A phenylalanine on a loop between two strands is the landmark of this binding site, where it sits among tyrosines, a valine and a leucine. The target is a DUF2147 domain-containing protein from Lacinutrix, possibly a single domain of it, and the binder is a 68-residue minibinder.

Target sequence: MSKYLLIFMLLISFSGNAQDIFGKWKTIDGQNNEAKSIVEIYERDGEVFGRIIDILNPENKKALCTNCEGEDYNKPVLGFELIKNLSKDGKYYKNGTIFDPEHGKKFKCRLMLTEDPDVLQVRGYVAFLYSTQYWQRVE

Starting binder: QEEEKYNNKDEVYIDEDFEEPSEEEEKKILEEYQKELKKSEKKKKKKSSYSGYFPDFSLLADIADKLQ

Predicted structure:
């Protein structure tokens, strides 16, 4: 009897599947429910960031951030790191920012994985006001 | 009975758990919120479905501009 067959079966059984908020997410247009871009969310130095890694409409793939200020003015939107410096607080990732490159505006950001692990709640805040988006995990 | 569980509309809400500003400051913010909400309702009636490459935070952004 081969103990290596048992070890091999155990290795196959341990597929990782607890991704939390990390990975690739489709941003969803609230007017027509179509995906507009892909954002990748990742950890760097104990903090959470997000970057636009794809723009789904070919006409927009070379878009520049013309509404950005300072050093970000006219940067390509593709590759732009729009989510910065979030930290985990219970089920929330917060205390950082999300930047809307179409409007050139930065908001305080809160992320939360919903009860559906393939749906991410994304909130932007101005003072006590907030707006919410729901992004869908890329399969 | 309920709307779509994960609503992606460009809407702005009040965070009831926020540490409050003064009554005067809160009143000013709420007045700008209501004014921009009325503009947003007009904009929806005229709005094209095209919105570029990123989901719309436009109402929140408009409010932020007025509070500067």
């Amino acid at each position: 009897m081969s103990k290596y067959l048992l070890i091999f079966m155990l290795l196959i059984s341990f597929s990782g599947n607890a991704q939390d908020i990390f990975g690739k997410w489709k941003t969803i247009d609230g007017q027509n429910n179509e995906a507009k871009s892909i954002v990748e969310i990742y950890e760097r130095d104990g903090e959470v960031f997000g970057r636009i890694i794809d723009i789904l409409n070919p006409e927009n793939k070379k878009a520049l951030c013309t509404n950005c200020e300072g050093e970000d003015y006219n940067k390509p939107v593709l590759g732009f790191e729009l989510i910065k410096n979030l930290s985990k607080d219970g089920k929330y990732y917060k205390n950082g920012t999300i930047f809307d490159p179409e409007h050139g505006k930065k908001f305080k950001c809160r992320l939360m994985l919903t009860e559906d692990p393939d749906v991410l709640q994304v909130r932007g805040y101005v003072a006590f006001l907030y707006s919410t988006q729901y992004w869908q995990r890329v399969e | 009975q309920e709307e779509e569980k994960y609503n992606n509309k460009d809407e702005v809400y009040i965070d009831e758990d926020f540490e409050e500003p003064s009554e005067e400051e809160e009143k000013k913010i709420l007045e700008e919120y209501q004014k921009e909400l009325k503009k947003s309702e007009k904009k929806k009636k005229k709005k094209s479905s095209y919105s570029g490459y990123f989901p719309d935070f436009s109402l929140l952004a408009d409010i932020a501009d007025k509070l500067q």

Nothing here rests on measurement: every structure and every effect on binding is predicted. Each mutant is built on the best design so far, called the template, and compared with it. Replacements always refer to the binder.

## Mutant 1: L60K

L60, on the binder's third helix, nestles among target F107, G124, Y125, V126, L129 and S131. Introducing L60K lowers the predicted affinity, and the mutant cannot be placed reliably on the target. The likely reason is that lysine brings a charge into a largely nonpolar patch, where it would lose water without finding an acidic partner.

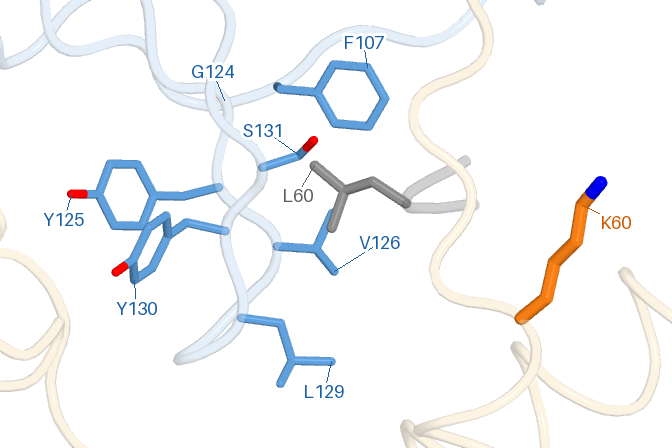
L60K laid onto the earlier design's pose, with the old side chain in gray, the new one in orange and target residues including F107, V126 and L129 in blue. These views use one predicted model apiece and draw its polar contacts as dashes; the discussion ignores those that don't recur across predictions.

## Mutant 2: G52K+D56T

Both positions lie in the loop before the third helix. The G52 backbone hydrogen-bonds to target K36 and N60, while D56 grazes target H103 and Q133. Within the binder, G52K+D56T does not appreciably alter the computed affinity. The K52 backbone bonds to target N60 and E102, T56 to target D100 and H103, and the binder's S51 to target D29. These new bonds bring no net gain, perhaps because they only replace bonds to water.

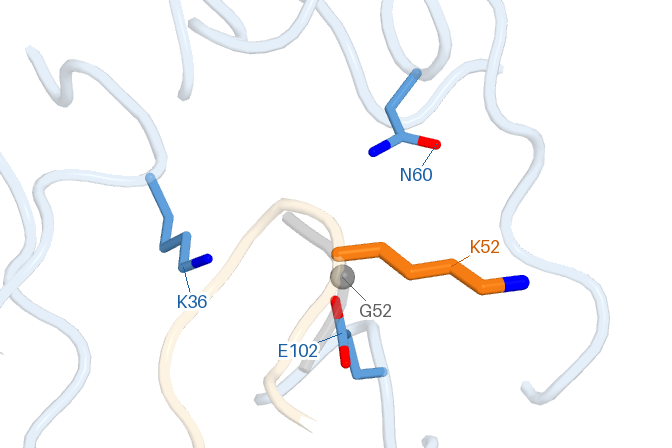
G52K with target K36, N60 and E102.

## Mutant 3: Y50L

Y50, in the same loop, has no lasting contact with the target. Against the template, Y50L is predicted to leave binding about the same. Leucine just brushes target N60, while the binder's Y53 loses its contact with that residue and F54 its backbone bond to target E102. Apparently neither link is essential.

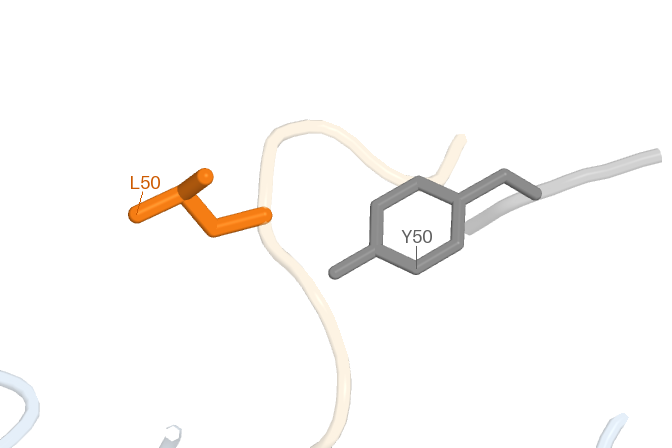
Y50L, with the old binder laid onto the new pose and no target residue close enough to be drawn.

## Mutant 4: D15I+Y53Q

D15, in the binder's extended opening stretch, rests against target Y125, F128 and Y130 and shares a backbone hydrogen bond with F128. Y53 lies against target I55, N60, A63, V77, P101 and E102, with hydrogen bonds to S37, P101 and E102. The model indicates impaired binding for D15I+Y53Q and finds no dependable pose. Isoleucine may fit poorly at 15, or polar glutamine may be a poor match for the nonpolar residues around 53. With both changed together, neither can be singled out.

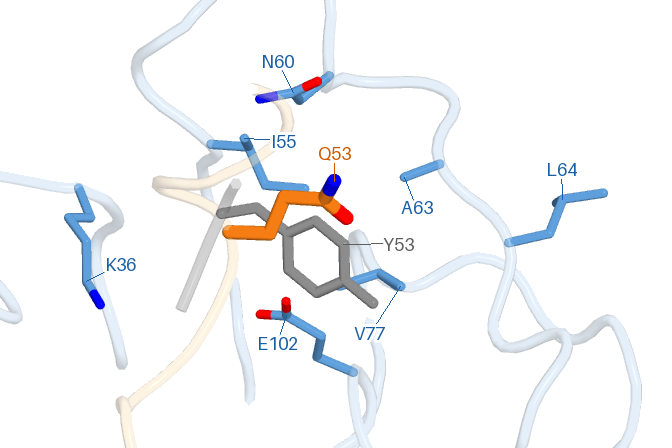
Y53Q with target residues including I55, N60, V77 and E102.

## Mutant 5: E36T

E36 sits on the binder's second helix and makes no persistent target contact. With E36T, predicted binding is essentially unaffected. Threonine also stays clear of the target, which probably explains the tolerance, although the binder's D56 picks up a hydrogen bond to target Q31.

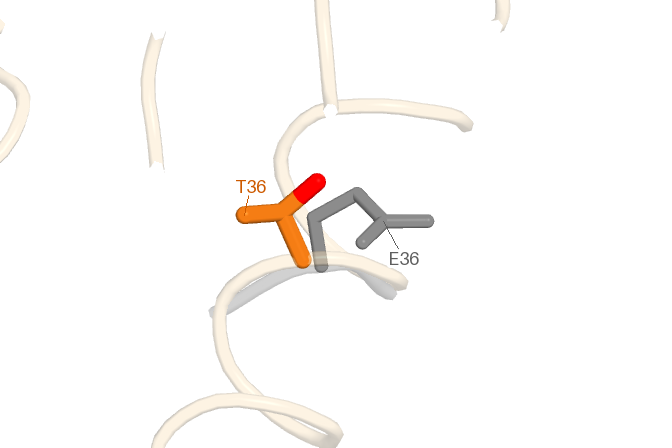
E36T, with no target residue near enough to be drawn.

## Mutant 6: N7S

N7, in the opening stretch, only skims target T132 and Y134. Introducing N7S keeps the predicted affinity about where it was. Serine skims the same residues, so one small polar side chain seems as good as the other at this edge.

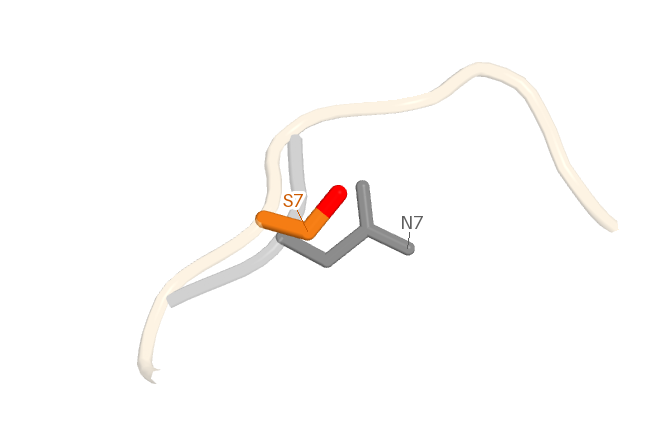
N7S, with no target residue within drawing range.

## Mutant 7: F54W+P55F

The loop residue F54 contacts target T27, L82, P101 and W135, and its backbone bonds to E102. Its neighbor P55 lies against target T27, I28 and Q133. The F54W+P55F change makes little difference to the computed affinity. W54 keeps only target P101, while F55 reaches I98 and W135. The binder's N8 and D56 gain backbone bonds to target Q133, but G52 and Y53 lose theirs to target N60 and S37. The loop seems to accommodate larger rings by trading contacts.

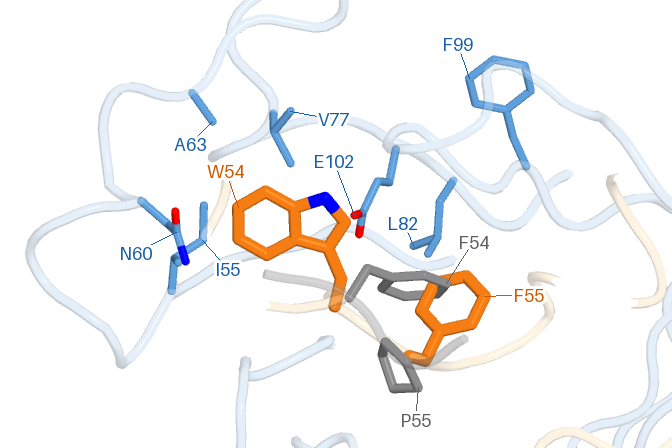
F54W+P55F with target residues including I55, V77, L82 and F99.

## Mutant 8: D10E

D10, in the opening stretch, makes glancing contact with target S131. Against the template, D10E is predicted to give a poorer binder, with no reliable placement on the target. The charge is the same and the side chain only one carbon longer, and the contacts do not explain the loss.

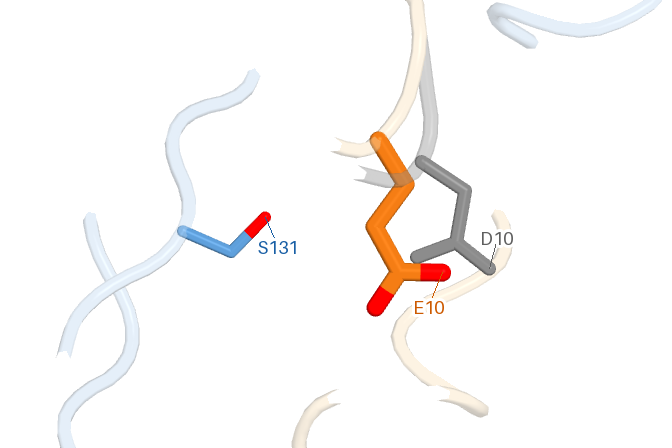
D10E with target S131.

## Mutant 9: F57H

F57, just before the third helix, rests against target I98, F107, S131 and Q133. The model shows largely unaltered binding for F57H. Histidine stays against target F107 and hydrogen-bonds to D100 and Q133. Elsewhere contacts are exchanged, with the binder's L60 losing target Y125 and D56 gaining a backbone bond to target D29. This partly polar spot seems to accept a ring that offers hydrogen bonds in place of nonpolar surface.

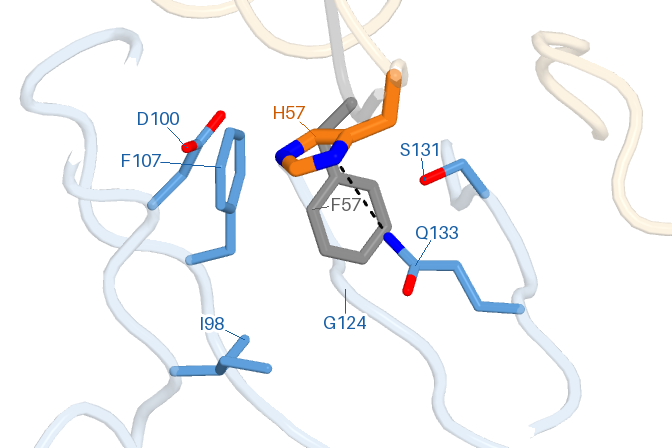
F57H with target residues including I98, D100, F107 and Q133.

## Mutant 10: P21Y

P21, in the loop between the binder's first two helices, touches target F128. With P21Y, predicted binding improves greatly, and this mutant becomes the template. Tyrosine lies against both target A127 and F128, while the binder's F18 gives up target A127 and V12 gives up target L129. A broad aromatic ring probably covers this hydrophobic loop better than proline does, and removing proline may also let the backbone settle more comfortably.

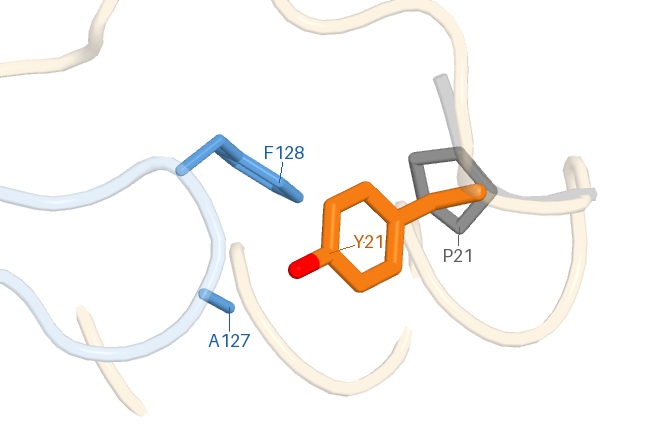
P21Y with target A127 and F128.

## Mutant 11: D56N

In the new template, D56 touches target H103 and sits close to the like charge of target E102. Introducing D56N leaves the predicted affinity much the same. Asparagine keeps the H103 contact and removes the charge, which suggests that the repulsion costs little.

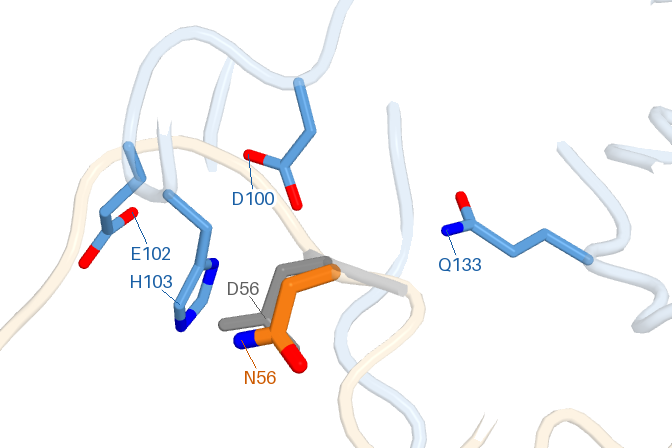
D56N with target D100, E102, H103 and Q133.

## Mutant 12: F18W+Y33V

F18, on the first helix, leans on target F128, and Y33, on the second, leans on target L129. Within the binder, F18W+Y33V sharply decreases the computed affinity. Tryptophan still meets F128, but valine hardly reaches L129, although the binder's V12 regains contact there. The shorter side chain may leave L129 poorly covered, or the larger ring may crowd the binder residues around F128. This mutant cannot separate the two effects.

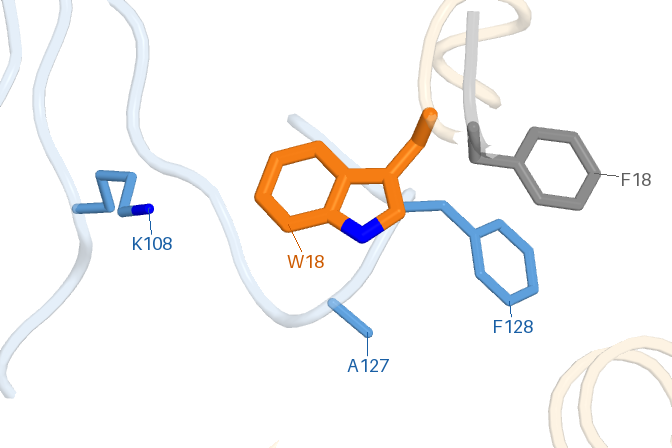
F18W with target K108, A127 and F128.

## Mutant 13: D56T

D56 again starts against target H103 and near E102. Compared with the template, D56T is predicted to bind about equally well. Threonine keeps the H103 contact. The binder's Y6, V12 and P55 gain contacts with target D116, L129 and D29 respectively, while L60 loses target Y130. As with asparagine, removing this charge seems to matter little.

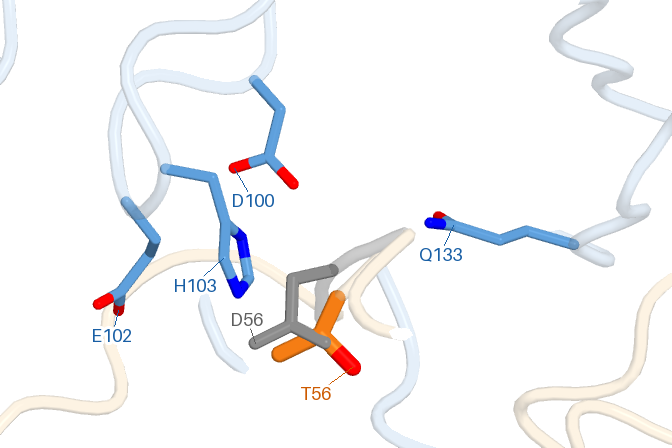
D56T with target D100, E102, H103 and Q133.

## Mutant 14: E26R

E26, on the second helix, lies against target F128. The model indicates improved binding for E26R, which joins P21Y in the template. Arginine only grazes F128, while the binder's V12 returns to target L129 and D65 fits more closely against target K105. Both contacts have also appeared in mutants that gained nothing, so they are a weak explanation. One possibility is that a positive charge steadies this glutamate-rich part of the binder.

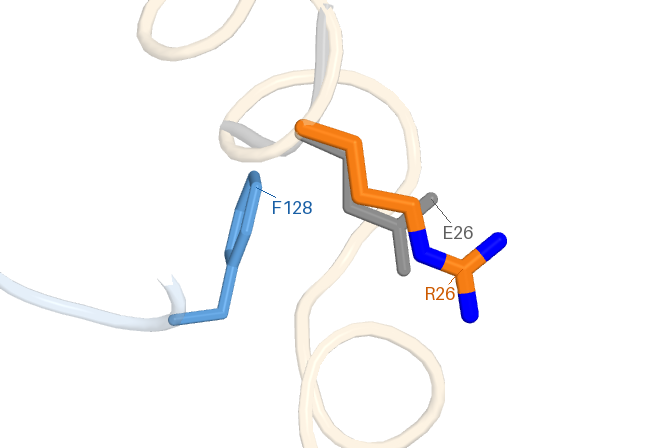
E26R with target F128.

## Mutant 15: D15P

D15 still contacts target Y125, F128 and Y130, with its backbone hydrogen bond to F128. With D15P, predicted binding suffers severely. Proline stays against F128 and Y130 but loses Y125 and the backbone bond, and the binder's S58 loses a hydrogen bond to target H103. Proline has no amide hydrogen to donate and restricts the backbone, so it probably breaks the strand-like pairing with the target.

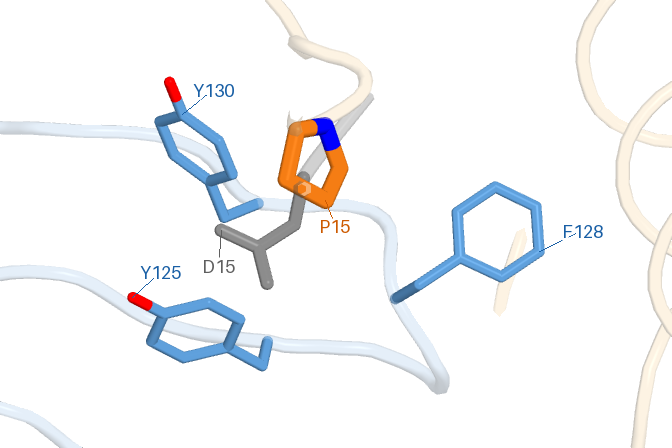
D15P with target Y125, F128 and Y130.

## Mutant 16: I63W

I63, on the third helix, touches target L129. Introducing I63W lowers the predicted affinity. Tryptophan keeps that contact, and the binder's Y50 gains one with target K36. Along the helix, however, S58 loses target H103, L60 loses target L129 and A64 loses target V126. The bulky ring appears to prop the helix away from the surface, at its neighbors' expense.

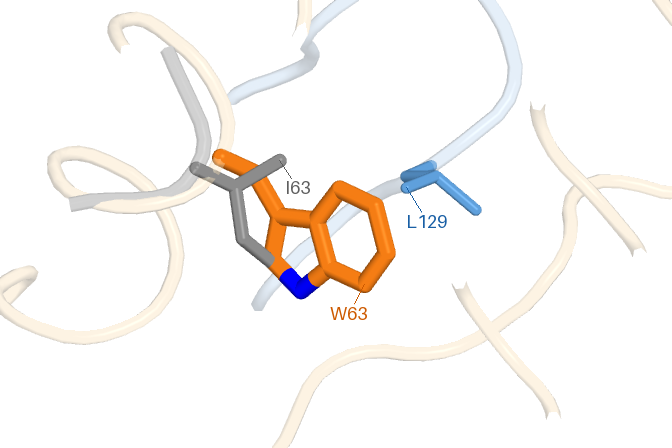
I63W with target L129.

## Mutant 17: D15E+L30E

D15 is paired with target F128 and touches Y125 and Y130, while L30, on the second helix, also contacts F128. The D15E+L30E change decreases the computed affinity. E15 keeps the backbone bond and hydrogen-bonds to target Y125, but its side chain leaves F128. E30 remains against that ring. The binder's V12 and D65 lose their packing with target L129 and K105, while F57 gains a backbone bond to target D100. A carboxylate replacing leucine beside F128 is a plausible cause, though neither replacement is tested alone.

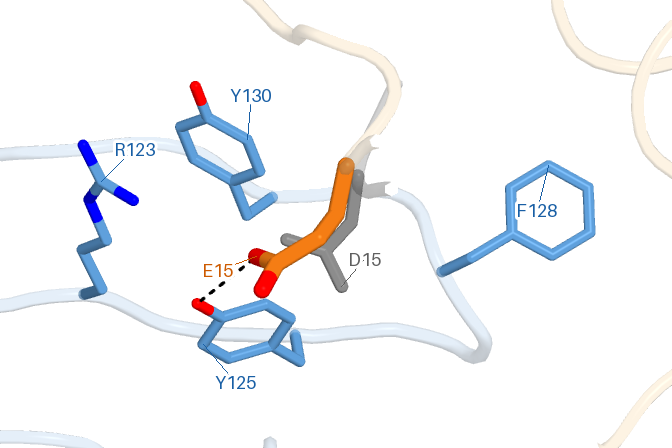
D15E with target R123, Y125, F128 and Y130.

## Mutant 18: E32V+Y53L

E32, on the second helix, has no regular contact with the target. Y53 spreads across target I55, N60, A63, V77, P101 and E102, and its backbone bonds to S37 and E102. Against the template, E32V+Y53L is predicted to give a better binder, and both replacements are carried forward.

V32 also stays off the target. L53 fits against target K36 and I55 and keeps the bond to S37. The binder's G52 and F54 lose backbone bonds to target N60 and E102, and F54 leaves target W135, while N8 and K9 gain backbone bonds to target Q133. The smaller leucine may let the loop reseat, or losing a negative charge at 32 may help the binder's own fold. The credit belongs to the pair.

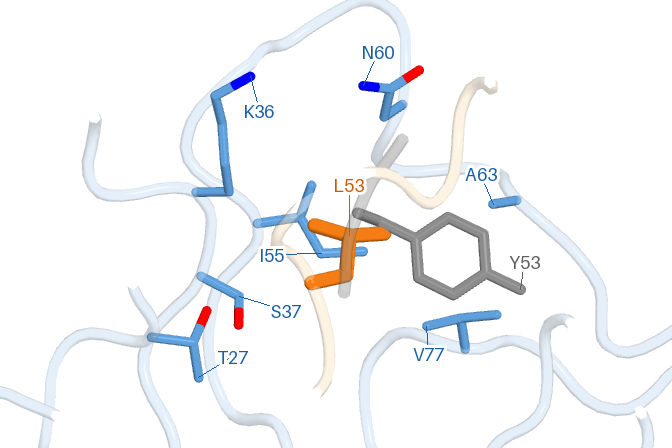
Y53L with target residues including K36, S37, I55 and V77.

## Mutant 19: F54L+P55G

F54 now contacts target I52, V77 and P101, and P55 contacts target I98, Q133 and W135. The model shows essentially unaltered binding for F54L+P55G. Leucine settles against target L82, D100, P101 and W135, while glycine makes only faint contacts. The binder's Y50 gains target V77 and P101, but S51 and G52 lose hydrogen bonds to target D29 and T27. As with the larger replacements here, the loop seems to rearrange and break even.

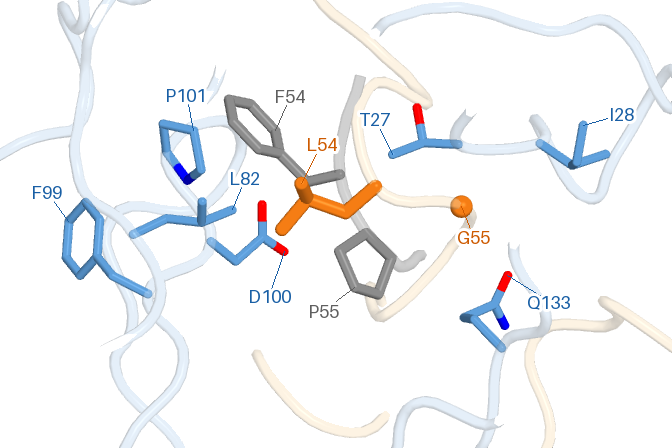
F54L+P55G with target residues including L82, D100, P101 and Q133.

## What the target wants

The best design carries P21Y+E26R+E32V+Y53L. It is predicted to bind far better than the starting binder, with a confidently modelled interface.

Final binder: QEEEKYNNKDEVYIDEDFEEYSEEERKKILEVYQKELKKSEKKKKKKSSYSGLFPDFSLLADIADKLQ

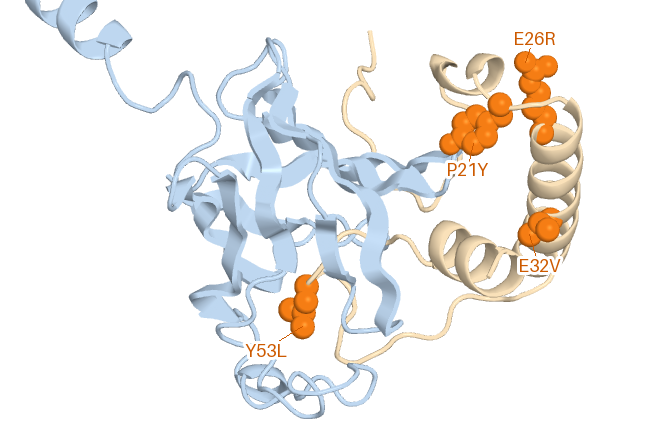
The whole final complex, with the target in pale blue, the binder in pale orange and the side chains that differ from the start as orange spheres.

The predictions favor close, nonpolar cover for the target's loop from V126 to L129. In the binder, that means tyrosine at 21, the largest gain, and keeping F18, L30 and Y33, although the evidence for these three comes from paired replacements. They also favor leucine at 60 and a moderately sized hydrophobic residue such as isoleucine at 63. Position 15 needs a backbone able to hydrogen-bond with target F128, and aspartate remains the best-supported choice there. Arginine is favored at 26, and valine at 32 together with leucine at 53, for less certain reasons.

The replacements tried at binder positions 7, 36, 50, 52 and 54 to 57 make little predicted difference, even when they add hydrogen bonds or remove a repulsion. The predictions argue against a positive charge at 60, proline at 15, a bulky ring at 63 and glutamate at 10, and against the pairs D15I+Y53Q, F18W+Y33V and D15E+L30E.